Client: How does a small helical binder grip a surface where acidic side chains, which like to stay in water, lie among threonines, prolines and leucines? My target is a ricin B lectin domain-containing protein from Penicillium.

Target sequence: MKSFLTLTALAALCNSAYCFREGTYQIGSARLEYTKVLTEVPGQEDLVFKTVTGHPGQIWDFTLTDEEDYFLVTNTLGAYIDCPALDSLCTAGEDPTSYRLEIVADNTYELVANGTGYFLRLADDNKLKLAGYGPGPEQEFILTEASEA

Starting minibinder, 66 residues: SVLRRFERQLRRLFRLYGDIPRFRRLIEETARRLQRLRREGASDEAFQQLRRQFRRQLIQIYRELQ

Backbone model:
């Protein structure tokens, strides 16, 4: 019991954003059903939540930066999540962007744009925008490990 | 690192699209250019530049196949 609990407790500490494992993920919205994930449609600028198909525009690689708790986020088509201003729609950009992950529930995170204090948020028409803090499912994202295809 | 992410991206795309000649040629050419940059000790910026060039070519193939 004692030694087993100690080992289990150390493993369970990986529930925080600090313990979030690098890897590839699908990005769902807590507001939408689990079947819709953040998607780059090739040739379109605006990112959008669409039904999961396994398309490379739906598979996002999360890697640590040299800033603690910040992850560089990019999809298999090579896009970054580019949100140029408060209340603007986020687009598929070519320049690296990073986000701090703040856990709110199992596999569910708020994503904070580096250097701004602003949050990614579900927008109208299942799009994505940058917004000030506003707690609720629209700013909560479900990160599900993607299987290697 | 930029290099490691790019290599993973290329492997993933090759698994998905390696049977399609236009995509296969682009992926293989890009992999060769990446290996040359790696051998030359290129910077992360050089790897990112190649990745952006690859992305633009990748998107162009999608447009032409629509």
């Amino acid at each position: 019991m004692k030694s087993f609990l100690t080992l289990t407790a150390l493993a369970a500490l990986c529930n925080s954003a600090y313990c979030f494992r690098e890897g590839t993920y699908q990005i769902g919205s807590a507001r939408l059903e689990y079947t819709k994930v953040l998607t780059e449609v090739p040739g379109q600028e605006d990112l959008v939540f669409k039904t999961v198909t396994g398309h490379p525009g739906q598979i996002w690689d999360f890697t640590l930066t040299d800033e603690e708790d910040y992850f560089l986020v990019t999809n298999t088509l090579g896009a970054y999540i580019d949100c140029p201003a408060l209340d603007s729609l986020c687009t598929a950009g070519e320049d690296p962007t990073s986000y701090r992950l703040e856990i709110v529930a199992d596999n569910t995170y708020e994503l904070v744009a580096n250097g701004t204090g602003y949050f990614l948020r579900l927008a109208d028409d299942n799009k994505l925008k940058l917004a000030g803090y506003g707690p609720g499912p629209e700013q909560e994202f479900i990160l599900t490990e993607a299987s290697e295809a | 690192s930029v290099l490691r992410r790019f290599e993973r991206q290329l492997r993933r795309l090759f698994r998905l699209y390696g049977d399609i000649p236009r995509f296969r040629r682009l992926i293989e050419e890009t992999a060769r250019r990446l290996q040359r940059l790696r051998r030359e000790g290129a910077s992360d910026e050089a790897f990112q530049q190649l990745r952006r060039q690859f992305r633009r070519q990748l998107i162009q193939i999608y447009r032409e196949l629509q």

Consultant: It has to match both charge and shape. The starting binder faces the site with helices 1 and 3, offering arginines to the acids and nonpolar side chains to the patches between them. The structures are computed, so every effect on binding is a prediction rather than a measurement.

Client: Each step makes replacements in the binder and is compared with the running best, initially the starting design. What does R5Y+L13W do?

Consultant: Predicted affinity is much lower. Binder Y5 lies against target D61, T63 and T74, giving up arginine's contact with target L72. Binder W13 keeps leucine's partners, target P56 and T76, but neighboring binder Q9 and L16 lose packing there. The rings may crowd helix 1, though neither is tested alone.

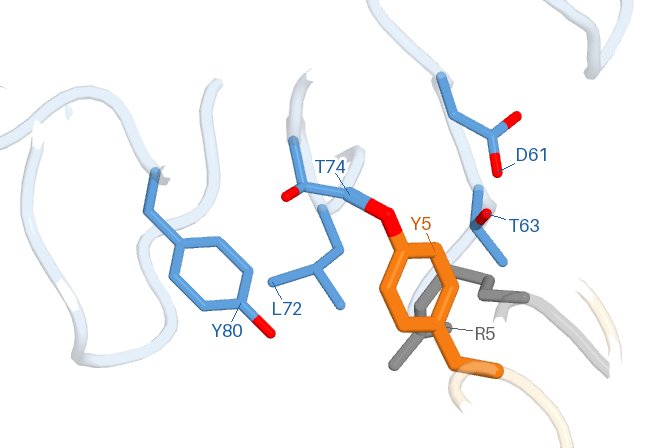
R5Y beside target D61, T63, L72 and T74, with the old side chain gray, the new one orange and target residues blue. Here and below, any dashes link polar atoms that lie close in one sampled model; the text goes by what most predictions agree on, which may be fewer bonds.

Client: What about R15G+I59A?

Consultant: The pair is predicted to diminish binding sharply. Glycine removes the salt bridge to target E148, and alanine only grazes target P42, where isoleucine rests. Binder R56 and L58 also lose contacts. A looser helix 3 or glycine's flexibility could be responsible.

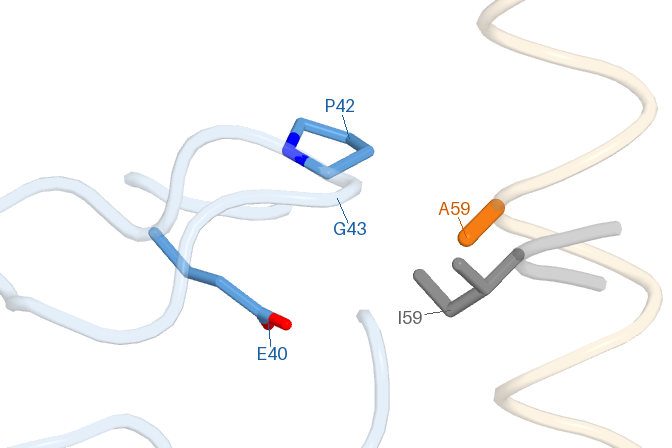
I59A near target E40, P42 and G43.

Client: And R12W alone?

Consultant: Predicted binding is essentially unchanged, so it is not kept. Arginine's hydrogen bond to target T76 and salt bridge to E148 give way to a ring spread across target I59, T76 and A146 through E148. Broad packing plausibly offsets the lost polar contacts.

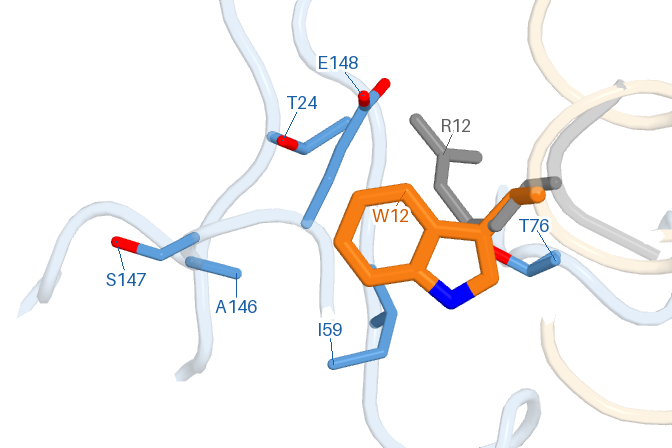
R12W with target I59, T76, A146, S147 and E148.

Client: How does R5E+R15I fare?

Consultant: Predicted affinity stays about level, and the running best stands. Binder E5 only brushes target T63 and L72, while binder I15 trades the bridge to target E148 for contact with A149. Neither arginine seems indispensable.

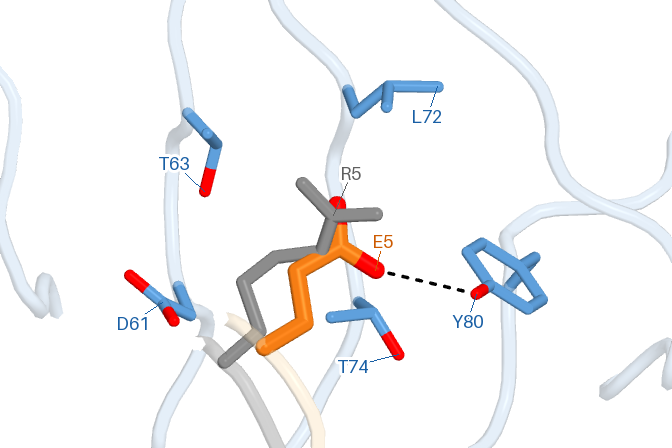
R5E near target T63, L72, T74 and Y80.

Client: What happens with R15P+R51Y?

Consultant: It is computed to be strongly unfavorable. Binder Y51 reaches target G78 but loses arginine's hydrogen bonds to target T74 and Y80. Binder P15 exchanges target E148 for A149, as isoleucine does, yet proline lacks the backbone NH that a helix uses. Either replacement could carry the cost.

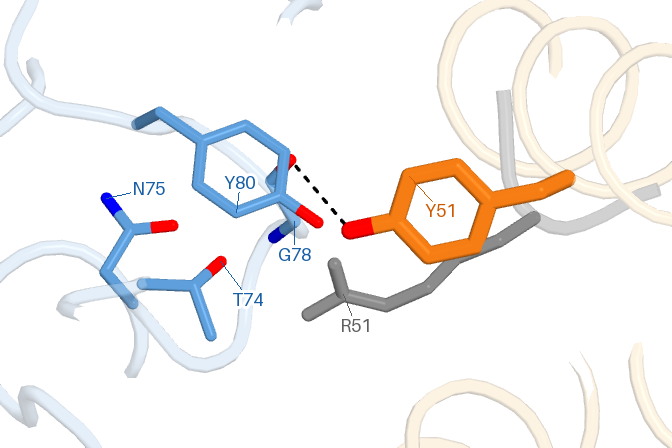
R51Y with target T74, G78 and Y80.

Client: And R56H+I59T?

Consultant: Predicted binding is greatly reduced. Histidine does not maintain the salt bridge to target E94, and threonine leaves target P42, merely skimming G43. Helix 3 gives up charge pairing and nonpolar contact together, so their shares cannot be separated.

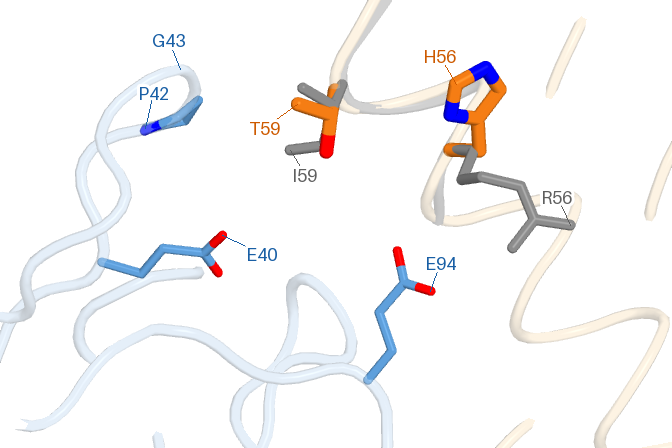
R56H+I59T near target P42, G43 and E94.

Client: What comes of R4E+R55P?

Consultant: Predicted affinity is far lower, and the binder has no reliable placement. In the running best, binder R4 has no lasting contact, whereas R55 bridges to target E40, hydrogen-bonds to the L77 backbone and lies over G78 and A79. Losing that network is a likely cause, though proline in a helix and the added negative charge may contribute.

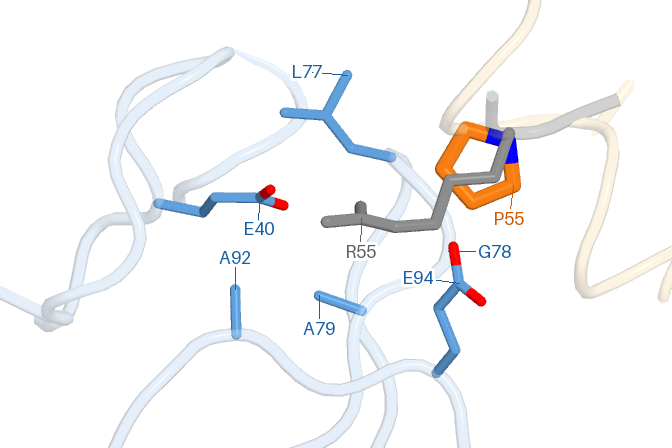
R55P laid onto the earlier design's pose, with target E40, L77, G78 and A79.

Client: How about R15K?

Consultant: It is computed to be about neutral and is not carried forward. Lysine keeps the charge but hardly reaches target E148, again suggesting that this salt bridge adds little.

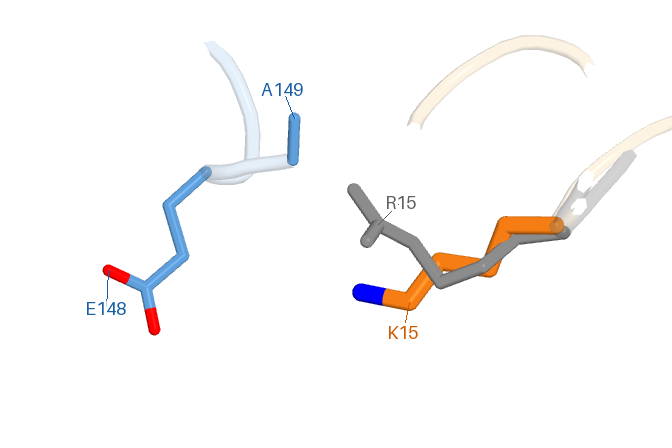
R15K beside target E148 and A149.

Client: What does R12F do?

Consultant: Predicted binding is reduced. Phenylalanine contacts target I59, T76 and A149 while forfeiting arginine's polar interactions. Tryptophan forfeits them too, so the smaller ring may simply cover too little surface to compensate.

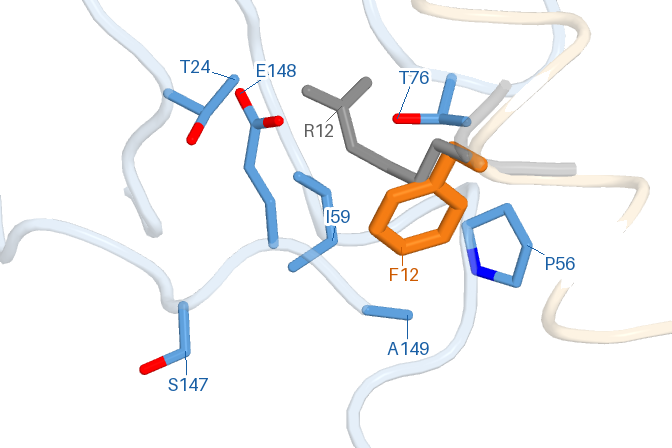
R12F with target I59, T76, E148 and A149.

Client: And R52N+R55F?

Consultant: This step is computed to be highly unfavorable, leaving the bound arrangement uncertain. It removes both binder R52, which leans on target E94, and the arginine paired with target E40. Phenylalanine can supply neither that charge nor a side-chain hydrogen bond, which may explain the loss.

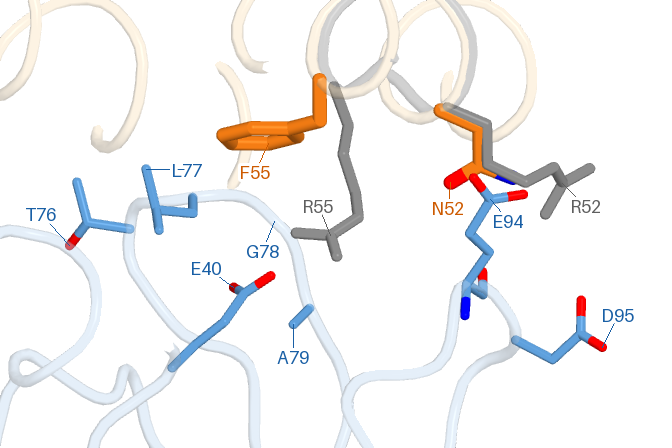
R52N+R55F laid onto the earlier design's pose, near target E40, L77, E94 and D95.

Client: What about R8V+R55K?

Consultant: Predicted affinity is much lower, again without a dependable placement. Valine cannot reproduce binder R8's salt bridge to target D61. Lysine retains the charge at binder position 55, but may be unable to span target E40 and the L77 backbone as arginine's broad tip does. Either loss could matter.

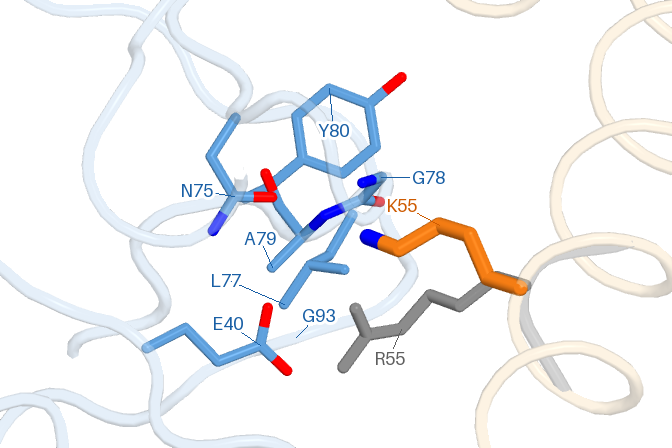
R55K laid onto the earlier design's pose, with target E40, L77, G78 and A79.

Client: How does V2I+R52K fare?

Consultant: It is predicted to boost binding, and both replacements enter the running best. Binder K52 keeps arginine's contact with target E94 and adds a salt bridge to D95. Binder I2 lightly meets target Y80, where valine has no steady partner. The new bridge is a plausible reason, but it is not isolated.

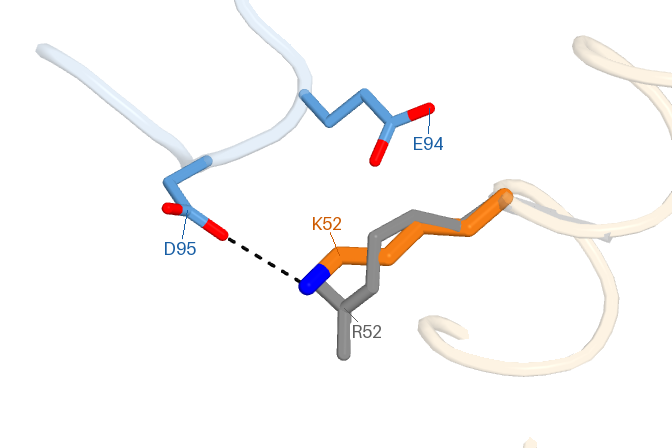
R52K beside target E94 and D95.

Client: On that background, what does R51Q do?

Consultant: Predicted binding is roughly unchanged, and arginine stays. Glutamine drops the hydrogen bonds to target T74 and Y80 and the contact with G78, just grazing Y80. Those bonds appear dispensable, so their loss alone probably does not explain R15P+R51Y.

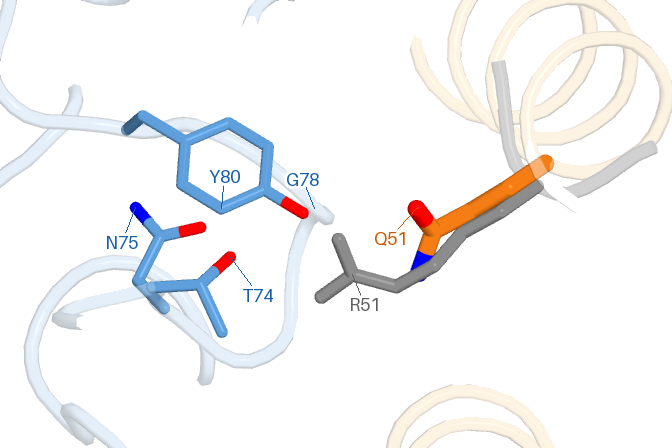
R51Q near target T74, G78 and Y80.

Client: And R5S?

Consultant: Predicted affinity is higher, and serine joins the running best. Arginine's packing against target T63 and L72 gives way to a hydrogen bond with D61. Binder R8 gains a hydrogen bond to target T63, and binder Q48 one to target Y80, although binder R51 and Y62 lose contacts. A small polar residue may let its neighbors settle more favorably.

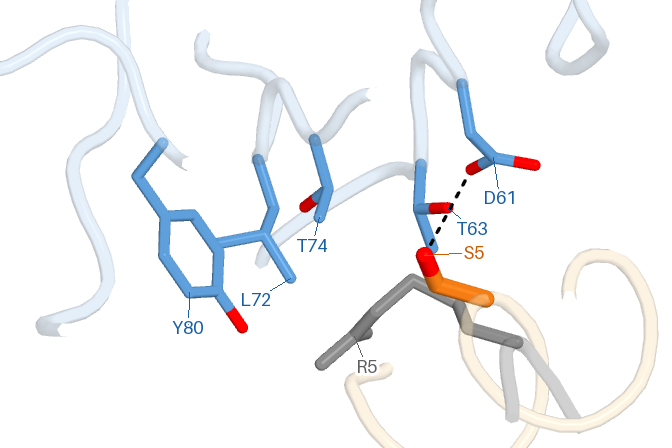
R5S with target D61, T63 and L72.

Client: What happens with S5K?

Consultant: Predicted binding is sharply reduced, so serine stays. Lysine bridges to target D61 and contacts T63 and L72, which looks attractive locally. However, binder R4 loses its bridge to target E22, binder R8 its bond to target T63, and binder Q48 its packing against target Y80. Lysine may displace its neighbors, but other contacts are gained, so the explanation is incomplete.

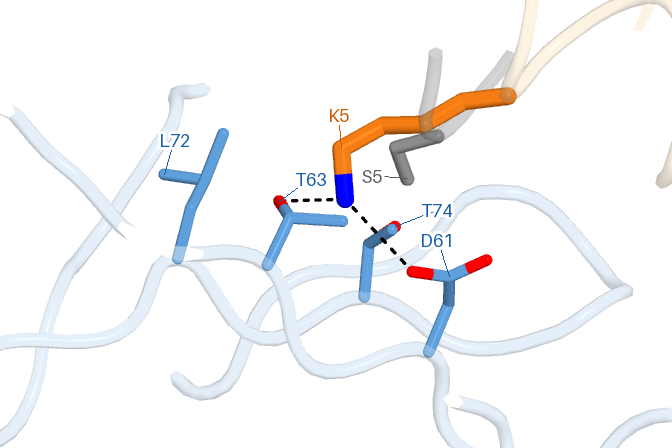
S5K with target D61, T63, L72 and T74.

Client: How about Y62F?

Consultant: Predicted affinity is about the same, and tyrosine is retained. Phenylalanine still rests against target L77 and also reaches P42, suggesting that the hydroxyl contributes little.

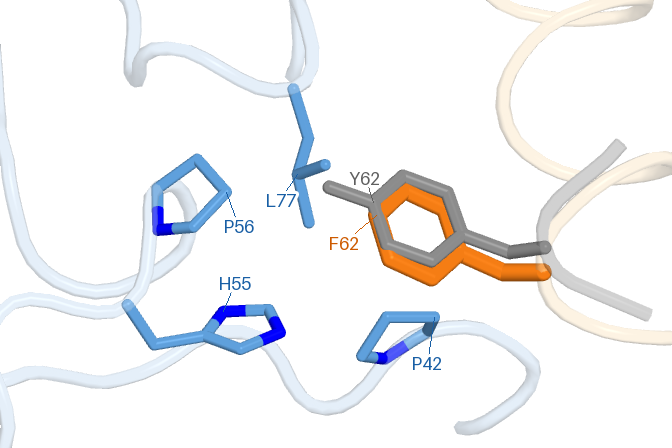
Y62F near target P42, H55, P56 and L77.

Client: What comes of Q48M+L58Y?

Consultant: It is predicted to diminish binding greatly. Methionine keeps contact with target P96 but loses glutamine's hydrogen bonds to target Y80 and the E94 backbone. Binder Y58 meets target L77 as leucine does, while binder Y62 loses that contact. Both missing hydrogen bonds and crowding are plausible causes.

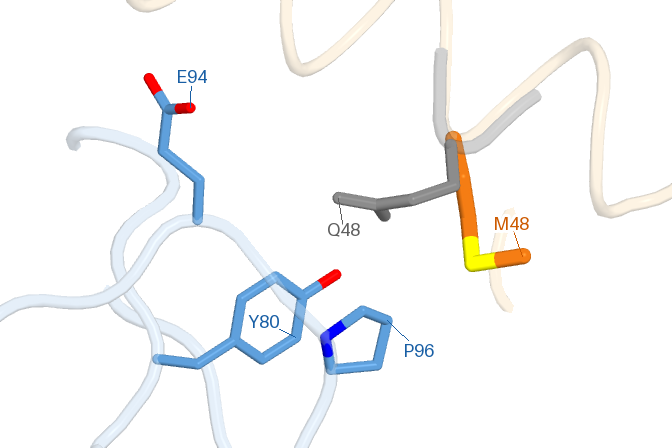
Q48M beside target Y80, E94 and P96.

Client: And R55L+L58V?

Consultant: The pair is computed to be very unfavorable, with no trustworthy bound structure. Leucine cannot make arginine's polar contacts with target E40 and the L77 backbone, and the shorter valine may fall short of target L77. Every variant lacking binder R55 has an uncertain placement, which implicates it, though each carries another replacement.

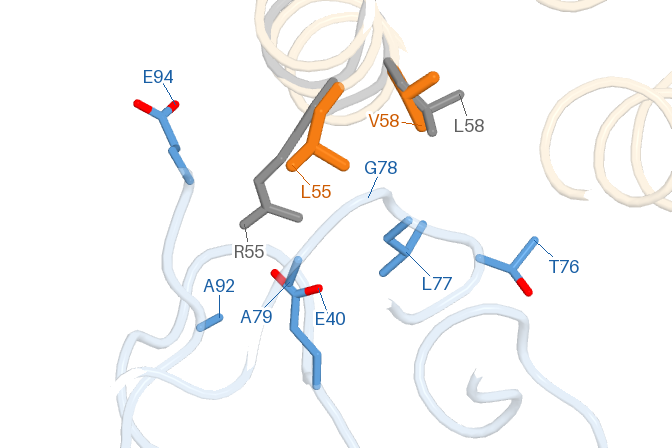
R55L+L58V laid onto the earlier design's pose, near target E40, L77, G78 and A79.

Client: What does R15W+L58Y do?

Consultant: Predicted affinity is lower. Binder W15 lies against target A149, which arginine only brushes, but binder L16 loses its contact there. Binder Y58 keeps target L77, and binder Y62 again loses it. The repetition suggests that tyrosine at position 58 crowds its neighbor.

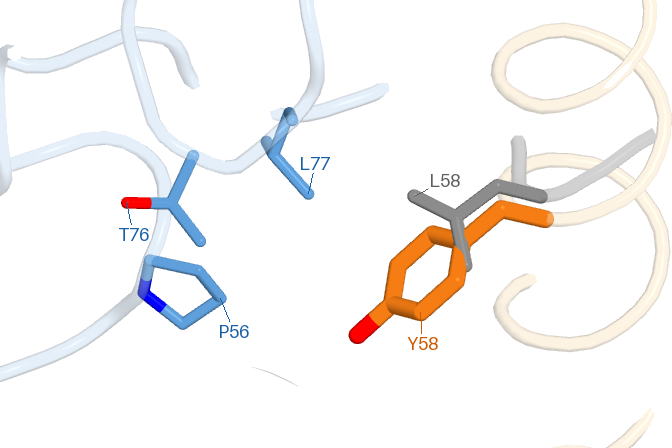
L58Y with target P56, T76 and L77.

Client: Which design is best overall?

Consultant: The one carrying V2I+R5S+R52K. Its predicted binding is much improved over the start, and its interface is modeled with confidence.

Final sequence: SILRSFERQLRRLFRLYGDIPRFRRLIEETARRLQRLRREGASDEAFQQLRKQFRRQLIQIYRELQ

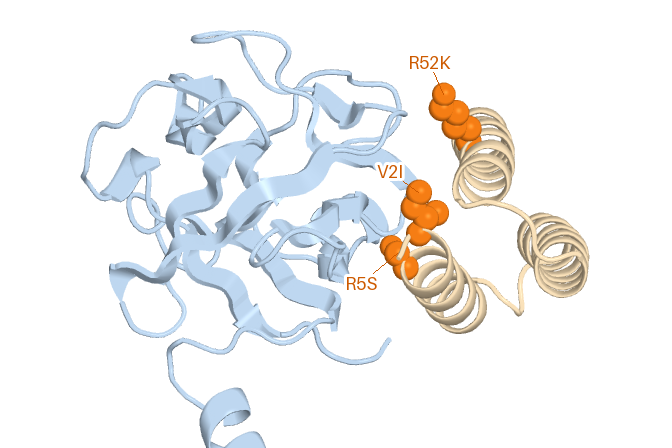
The whole final complex, with the target pale blue, the binder pale orange and the side chains of V2I+R5S+R52K as orange spheres.

Client: So what does this target want from a binder?

Consultant: The predictions favor precisely placed positive charges around nonpolar contacts. On helix 3, binder R55 appears central, linking target E40 to the L77 backbone. Binder K52 and R56 pair with target D95 and E94, respectively, and binder Q48 hydrogen-bonds to target Y80. Leucine at binder position 58 and an aromatic ring at 62 share target L77.

On helix 1, they favor a small hydrogen-bonding serine at position 5, beside binder R8, which engages target E22, D61 and T63. Binder Q9 bonds to the target T76 backbone, while binder L13, L16 and Y17 cover target P56. Binder position 12 accepts arginine or tryptophan, 15 tolerates lysine, and 51 tolerates glutamine.

They argue against lysine at binder position 5 and phenylalanine at 12. On the less certain evidence of paired replacements, they also disfavor replacing binder R55, stripping the polar contacts at 48 or 56, shrinking 59, enlarging 13 or 58, and putting proline or glycine inside a helix.